An arginine on a helix of the target, a bacterial SAM-dependent methyltransferase, sits at the heart of the site where a 117-residue nanobody is modelled to dock. All structures and outcomes here come from computation, not laboratory measurement.

Target sequence: MTQTRPSPWDPAAAPAEADRRLHAPAVARNRDAIRDTLRPLLPDSGLVLEIASGSGEHIVHFAQALPALTFRPSDPAREALASIAAWTAQAGATNVLPPLRIDAADPVWPATLPPGETPAAILCINMIHIAPWAATQGLFRGAGALLPAGAQLILYGPFRRPGRPLEPGNAAFDESLRERDPAWGLRDLGEVKALAVAAGFGAPEVIEMPANNLTVVFGKQAGR

Starting nanobody: QVQLVESGGGLVQSGDSLRLSCTASGRALSDFLLGWYRQAPGKRRELVADIRFFGKKNYADSVKGRFTISRDNTKDTVYLQMNSLKPEDTAVYYCNALDIFTSESYWGKGTQVTVSS

The two are predicted to dock like this:
């Protein structure tokens, strides 16, 4: 009888397991500013769903700073889900739930949430300019279906604003995004507002952030 | 604050291989989405290959199966292995680095690849 046969999942028989944490060093540069902006916006308690959590470094940072909230990360990529779980475990973040596999462009993505799980807020950092427009459409449609009146959808990233010239750095970045993928690019807040209104949200609150980024807050309106 | 320098271009014959390198200084390449572009005379610059979030690789249809993009973060270098070269691959090749978190884009000065029939 042999118990030493190698397998991918037996640490004694295999090389040291590769670290599944993905590292986005830019997170260290903006996570504190985003955290400080979110603190007065988020409710005192409840569930925060994050769409497109990426590596998981943002949501773990927020969860550590806001222990009265519960966080549900999500991403469409399997590699992101593994990274989120690894970062959560390393941080010992007991208020971060297992990530969900969510593609915001999927018209039925809200059904991915466990029955009875109702977000008190939805957060989306940097997705909408590096994804097809359908992902933004799905984000607002799904957030509108999930969020109760008074709850917020919060976006962060670079945007175009009606009647304002785009900053030179953002203009160069937008050009580079569109050259890399024609479905990518900085989104116009007027067009994003139109999606928000159609999904039952009010006019956004816009908060200036470092590096010409914005935090954009949409409140879910009462059904009238 | 990032400088990108391409190398490895040259004159080759149809069917040959070349390996392009792009080395970054100033910041680590692990901070960026990396890509290779090319511009032939009289044409617009076009994406050849990129490495997207989570290491996902993407290729233009015209180069699929012949070109391979890769990175070595310990050397701050991104590579383009170009096999089975065709005269249509003749262009100046450019390296690009995008920081999607700070909205920054950096370009190299390019390296010429010429494929003779």
């Amino acid at each position: 009888m042999t118990q030493t046969r190698p397998s991918p999942w037996d640490p004694a028989a295999a090389p040291a397991e590769a670290d599944r944490r993905l590292h986005a060093p830019a997170v260290a540069r903006n996570r504190d500013a985003i955290r400080d902006t979110l603190r007065p916006l988020l409710p005192d308690s409840g569930l925060v769903l994050e769409i497109a959590s990426g590596s998981g470094e943002h949501i773990v940072h927020f969860a550590q700073a806001l222990p009265a909230l519960t966080f549900r990360p999500s991403d469409p990529a399997r590699e992101a889900l593994a990274s989120i779980a690894a970062w959560t475990a390393q941080a010992g973040a007991t208020n971060v739930l297992p990530p969900l596999r969510i593609d915001a462009a999927d018209p039925v993505w809200p059904a991915t949430l466990p029955p009875g799980e109702t977000p008190a807020a939805i957060l989306c950092i940097n997705m909408i300019h590096i994804a097809p427009w359908a992902a933004t459409q799905g984000l607002f449609r799904g957030a509108g279906a999930l969020l109760p009146a008074g709850a917020q959808l919060i976006l962060y990233g670079p945007f175009r604003r009606p009647g304002r010239p785009l900053e030179p750095g953002n203009a160069a970045f937008d050009e580079s995004l569109r050259e890399r993928d024609p479905a990518w690019g900085l989104r116009d807040l007027g067009e994003v507002k139109a999606l928000a209104v159609a999904a039952g949200f009010g006019a956004p609150e816009v908060i200036e952030m470092p590096a010409n980024n914005l935090t954009v807050v949409f409140g879910k309106q009462a059904g009238r | 604050q990032v400088q990108l320098v391409e190398s490895g271009g040259g004159l080759v014959q149809s069917g040959d291989s070349l390996r392009l390198s792009c080395t970054a200084s100033g910041r680590a390449l692990s901070d960026f989405l990396l890509g290779w572009y090319r511009q032939a005379p009289g044409k617009r610059r076009e994406l050849v290959a990129d490495i997207r979030f989570f290491g996902k690789k993407n290729y233009a249809d015209s180069v699929k199966g012949r070109f391979t993009i890769s990175r070595d973060n310990t050397k701050d270098t991104v590579y383009l292995q170009m096999n089975s070269l065709k005269p249509e691959d003749t262009a100046v090749y450019y390296c690009n680095a995008l920081d999607i978190f700070t909205s920054e884009s950096y370009w190299g000065k390019g390296t010429q690849v010429t494929v003779s029939s």

Numbering runs sequentially along each chain rather than following an antibody scheme. The target's arginine is Arg180, which forms a salt bridge with the binder's Asp50 and lies against its Leu47 and Leu98. Each variant is built from and compared with the baseline, the best design so far.

The binder's Phe54, in CDR2, rests against target Leu22, Ala77, Glu79 and Ala80. Would you estimate that F54L improves, impairs or maintains predicted binding?

It likely impairs it severely. No reliable pose emerges, so the explanation is an inference: leucine may be unable to cover this patch as a flat aromatic ring does.

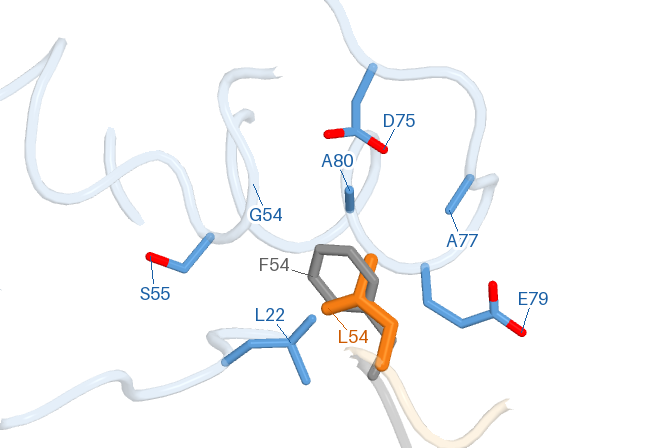
F54L beside target Leu22, Ala77, Glu79 and Ala80, with the old side chain gray, the new one orange and target residues blue. These views use one predicted model apiece and draw its polar contacts as dashes; the text goes by what most predictions agree on, which may be fewer bonds.

The binder's Thr102, in CDR3, only grazes target Arg29. Into which bin does T102D go: predicted stronger binder, weaker binder or no change?

Stronger binder, as modelled, and it becomes the baseline. Asp102 forms a salt bridge with Arg29, so pairing opposite charges probably explains the gain.

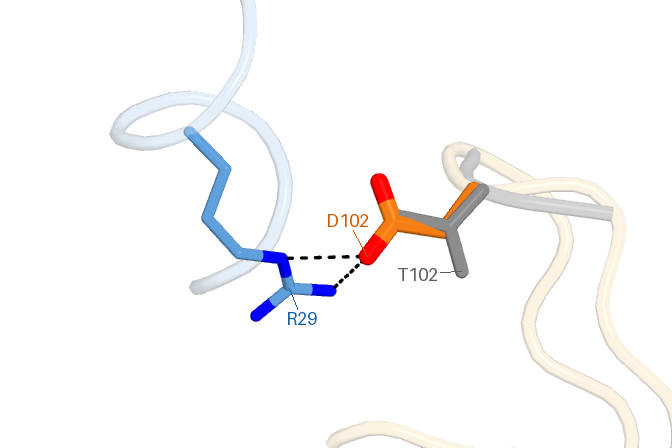
T102D beside target Arg29.

In the binder, Leu33 of CDR1 touches target Trp9 and hydrogen-bonds through its backbone to Arg180. In CDR3, Leu98 and Ser103 meet target Phe173, with Leu98 also against Arg180. Is the variant combining L33D, L98I and S103A predicted to bind more strongly or weakly than the baseline?

Far more weakly, with no dependable pose predicted. Placing a charge beside tryptophan could be costly, but the three effects cannot be separated.

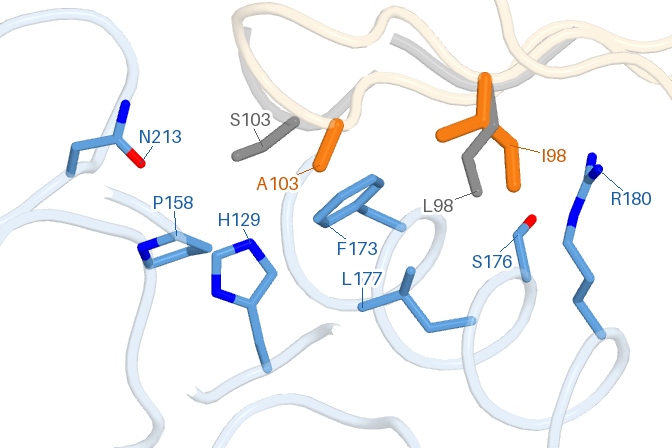
S103A and L98I laid onto the earlier pose, near target Phe173 and Arg180.

The baseline's Phe54 covers its original patch and also meets target Pro8, including through a hydrogen bond between backbones. Could you assess whether F54Y makes a better or worse predicted binder?

Neither; it stays comparable and is not kept. Tyr54 loses Pro8 but retains the original patch. Given leucine's result, the ring appears to be what matters.

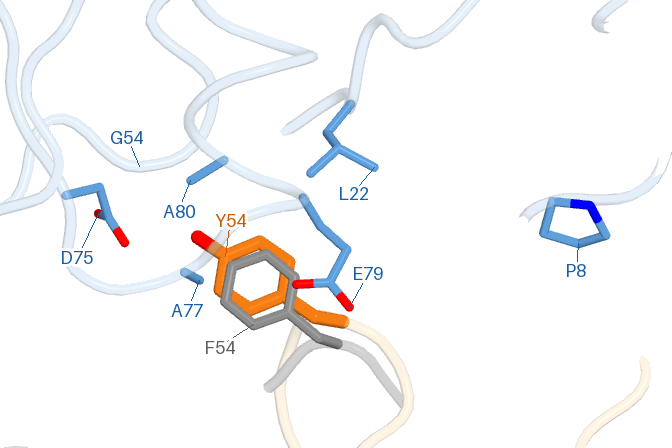
F54Y among target Pro8, Leu22, Ala77, Glu79 and Ala80.

A quick check on L33W, which enlarges the binder's leucine next to target Trp9 and Arg180: gain, loss or wash?

A large predicted loss. Trp33 keeps the backbone bond and reaches target Ile130 and Trp184. New contacts appear elsewhere, but binder Leu34 and Arg52 lose hydrogen bonds to Arg180, and binder Asp31 leaves target Pro25. The bulky ring may push its neighbours out of position.

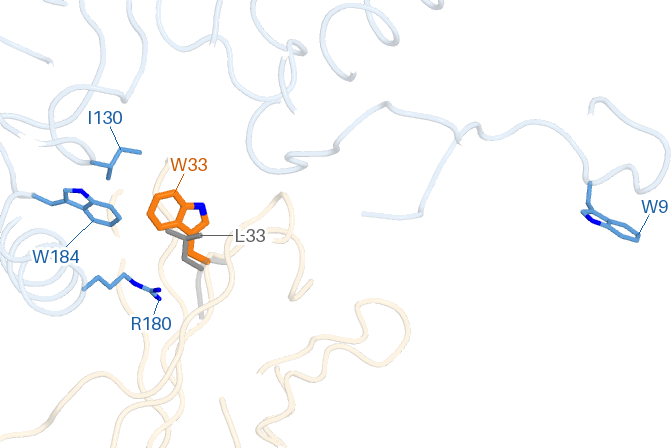
L33W with target Trp9, Ile130, Arg180 and Trp184.

The binder's Asp99, in CDR3, forms a salt bridge with target Arg29. Does D99N improve, impair or maintain predicted binding?

It likely maintains it, and the baseline stands. Asn99 only brushes target Ala26, Arg29 and Phe173, while binder Trp107 picks up target Glu179. The bridge seems dispensable, perhaps because the binder's Asp102 also pairs with Arg29.

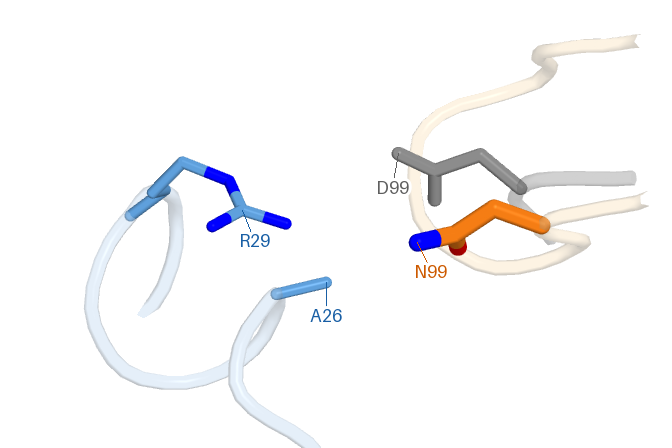
D99N near target Ala26 and Arg29.

The binder's Gly35, in CDR1, scarcely reaches target Arg180. Where does G35S belong: stronger binder, weaker binder or no change?

Weaker binder, by prediction. Ser35 makes similarly little contact, and binder Tyr37 gains a hydrogen bond to Arg180's backbone. These contacts do not explain the decline.

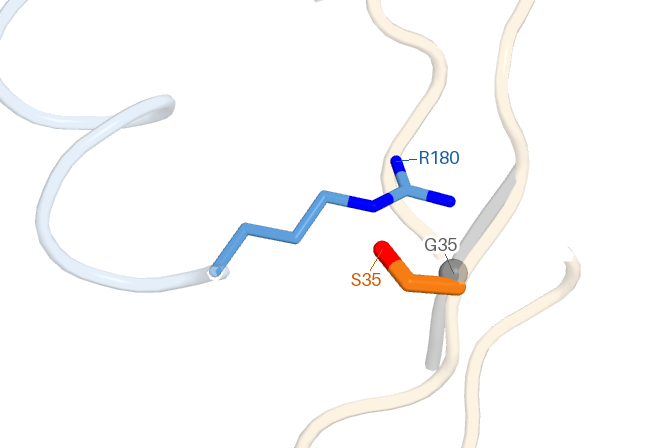
G35S beside target Arg180.

The binder's Asn96, in CDR3, hydrogen-bonds to target Arg180. Is the N96Q variant a stronger or weaker predicted binder than the baseline?

Neither; it is about on par and is set aside. Gln96 bonds to both Arg180 and target Ser176, suggesting that a longer neutral amide fits without adding much.

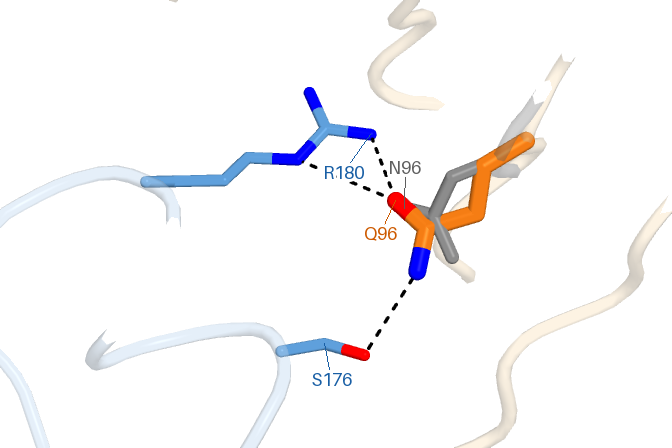
N96Q with target Ser176 and Arg180.

Binder Asp50 in CDR2 pairs with target Arg180, and binder Asp99 with target Arg29. Phe101 in CDR3 lies against target Trp9, Ala24, Ala26 and Asn126. Would you judge that D50Y, D99S and F101W together make a better or worse binder?

A much worse predicted binder, which cannot be placed with confidence. Losing the charge partner of Arg180 is a plausible cause, though no variant isolates it.

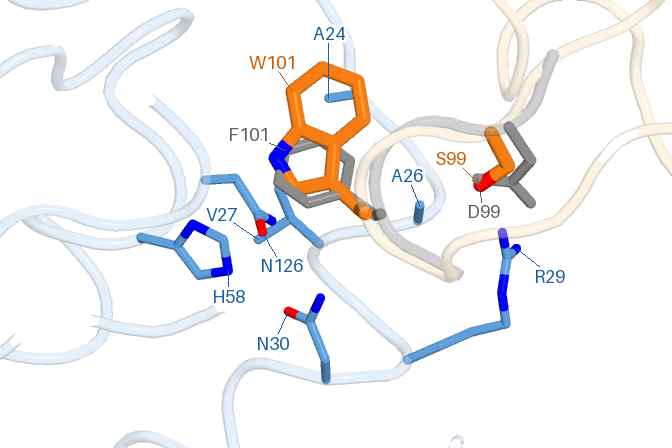
F101W and D99S near target Ala24, Ala26, Arg29 and Asn126.

Binder Arg27 in CDR1 sits near the like-charged target Arg29, and binder Leu33 meets target Trp9 and Arg180. Arg52 in CDR2 bonds to the target's Arg180 backbone, pairs with its Asp181 and leans on its Trp184. Are R27K, L33N and R52K together a gain, loss or wash?

A heavy predicted loss, without a trustworthy pose. Lysine keeps arginine's charge but lacks its flat, hydrogen-bonding head, and asparagine makes a hydrophobic position polar. Any of these changes might contribute.

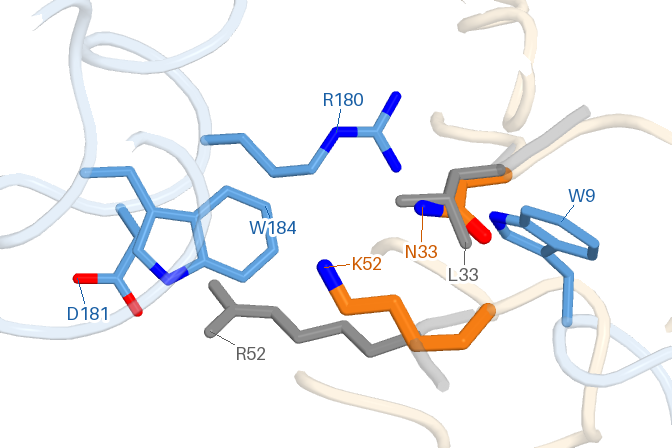
R52K and L33N laid onto the earlier pose, with target Trp9, Arg180, Asp181 and Trp184.

D99Q replaces the binder's Asp99, still paired with target Arg29. Do you expect it to improve, impair or maintain binding?

It likely improves predicted binding, and the variant becomes the baseline. Gln99 only skims target Ala26, Arg29 and Phe173, but binder Asp31, Tyr37 and Gly55 gain hydrogen bonds to target Ala26, Arg180 and Trp9, respectively. Since asparagine removes the same charge without benefit, glutamine's extra length may help the interface settle.

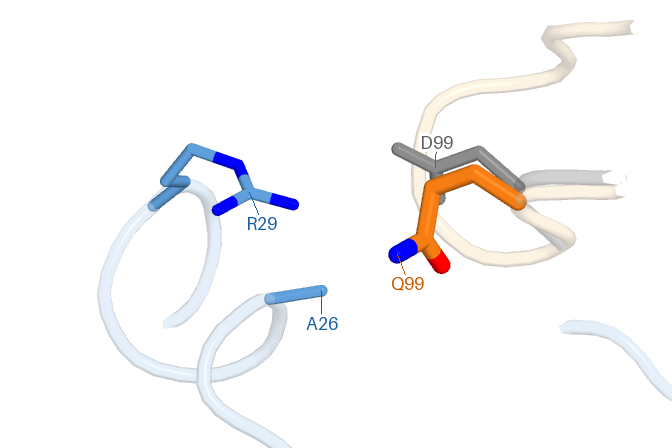
D99Q near target Ala26 and Arg29.

N96R replaces the binder's Asn96, a hydrogen-bond partner of target Arg180. Which bin fits: stronger binder, weaker binder or no change?

A far weaker predicted binder, with no convincing pose. Both neutral amides are tolerated here, so arginine probably crowds or repels Arg180.

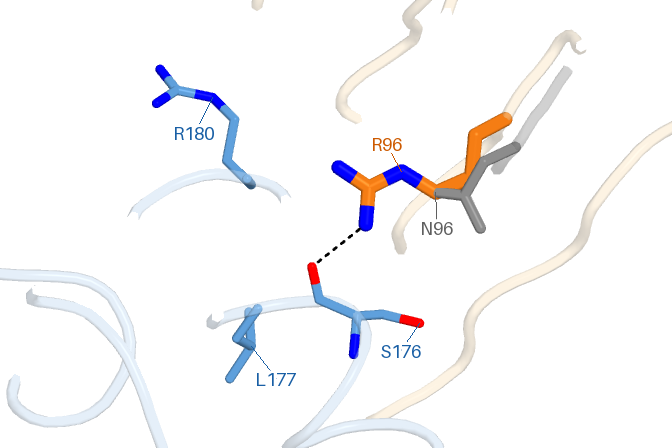
N96R with target Ser176, Leu177 and Arg180.

Binder Ala28 in CDR1 has no steady target contact. Binder Phe54 now meets target Trp9 alongside its original patch, and binder Phe101 touches target Trp9, Ala24 and Ala26. Is the variant combining A28S, F54Y and F101E stronger or weaker than the baseline?

Stronger, by prediction, and all three changes carry forward. Ser28 still has no steady contact, and Tyr54 trades Trp9 for target Pro8. Glu101 stays against Ala26 and hydrogen-bonds to target Asn30 and Asn126, the latter now also touched by binder Ile100. Because F54Y alone is neutral on an earlier baseline, glutamate's bonds are an appealing explanation, but the credit belongs to the combination.

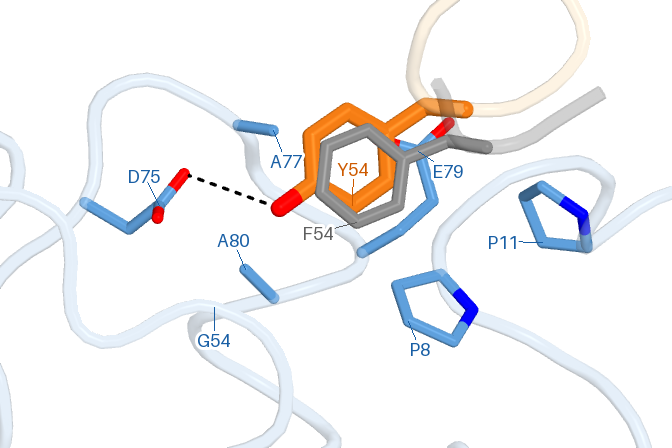
F54Y near target Pro8, Pro11, Ala77, Glu79 and Ala80.

The binder's Ser103 touches target Phe173 and hydrogen-bonds to target Asn213. Could you assess whether S103Y yields a better or worse binder?

A much worse one, as computed. Tyr103 keeps those partners and adds target Asn126 and Pro158. However, binder Arg52 and Ile100 lose their packing against target Asp181 and Asn126, and binder Gly55 loses its bond to target Trp9. Making room for the ring seems to disturb the wider fit.

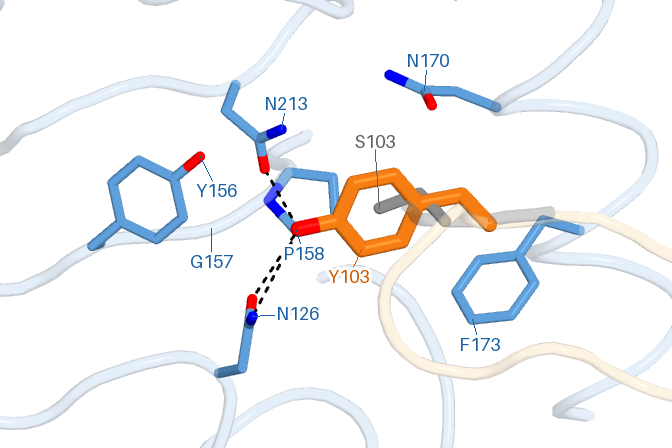
S103Y among target Asn126, Pro158, Phe173 and Asn213.

The binder's Leu33 now rests on target Trp184, its backbone still bonded to Arg180. A quick check on L33V: gain, loss or wash?

A predicted loss. Val33 keeps the backbone bond but touches target Trp9 instead of Trp184. With tryptophan also faring poorly, leucine's intermediate size appears to suit this space.

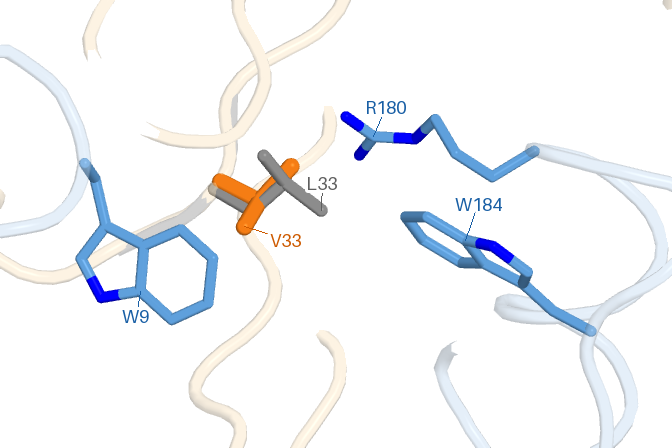
L33V with target Trp9, Arg180 and Trp184.

The best design overall carries A28S, F54Y, D99Q, F101E and T102D. It is predicted to bind far better than the start, with a confidently modelled interface.

Final sequence: QVQLVESGGGLVQSGDSLRLSCTASGRSLSDFLLGWYRQAPGKRRELVADIRFYGKKNYADSVKGRFTISRDNTKDTVYLQMNSLKPEDTAVYYCNALQIEDSESYWGKGTQVTVSS

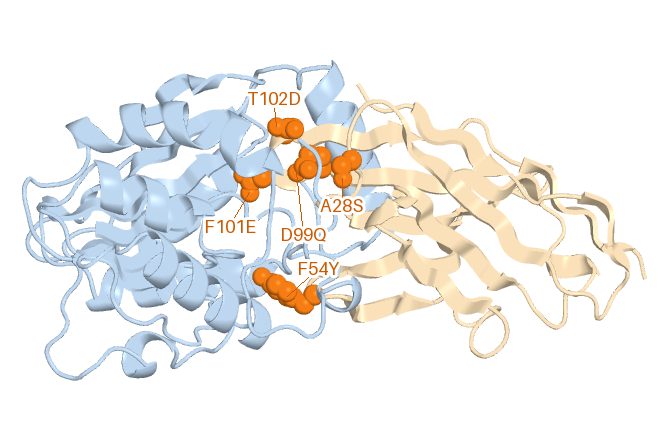
The final complex, with the target pale blue, the binder pale orange and side chains that differ from the start as orange spheres.

The predictions favor a binder that surrounds target Arg180 with an acid at position 50, a neutral amide at 96 and backbone bonds from 33 and 34, while its Arg52 pairs with target Asp181. The case for Asp50 and Arg52 rests mainly on contacts, since neither is changed alone. Elsewhere on the binder, they favor leucine at 33, glycine at 35, an aromatic ring at 54, glutamine at 99 and an acid at 102 facing target Arg29. Glutamate at 101 appears to suit the target's nearby asparagines.

They argue against positive charge at binder position 96, leucine at 54 and bulky rings at 33 or 103, where new local contacts come with the loss of others across the interface.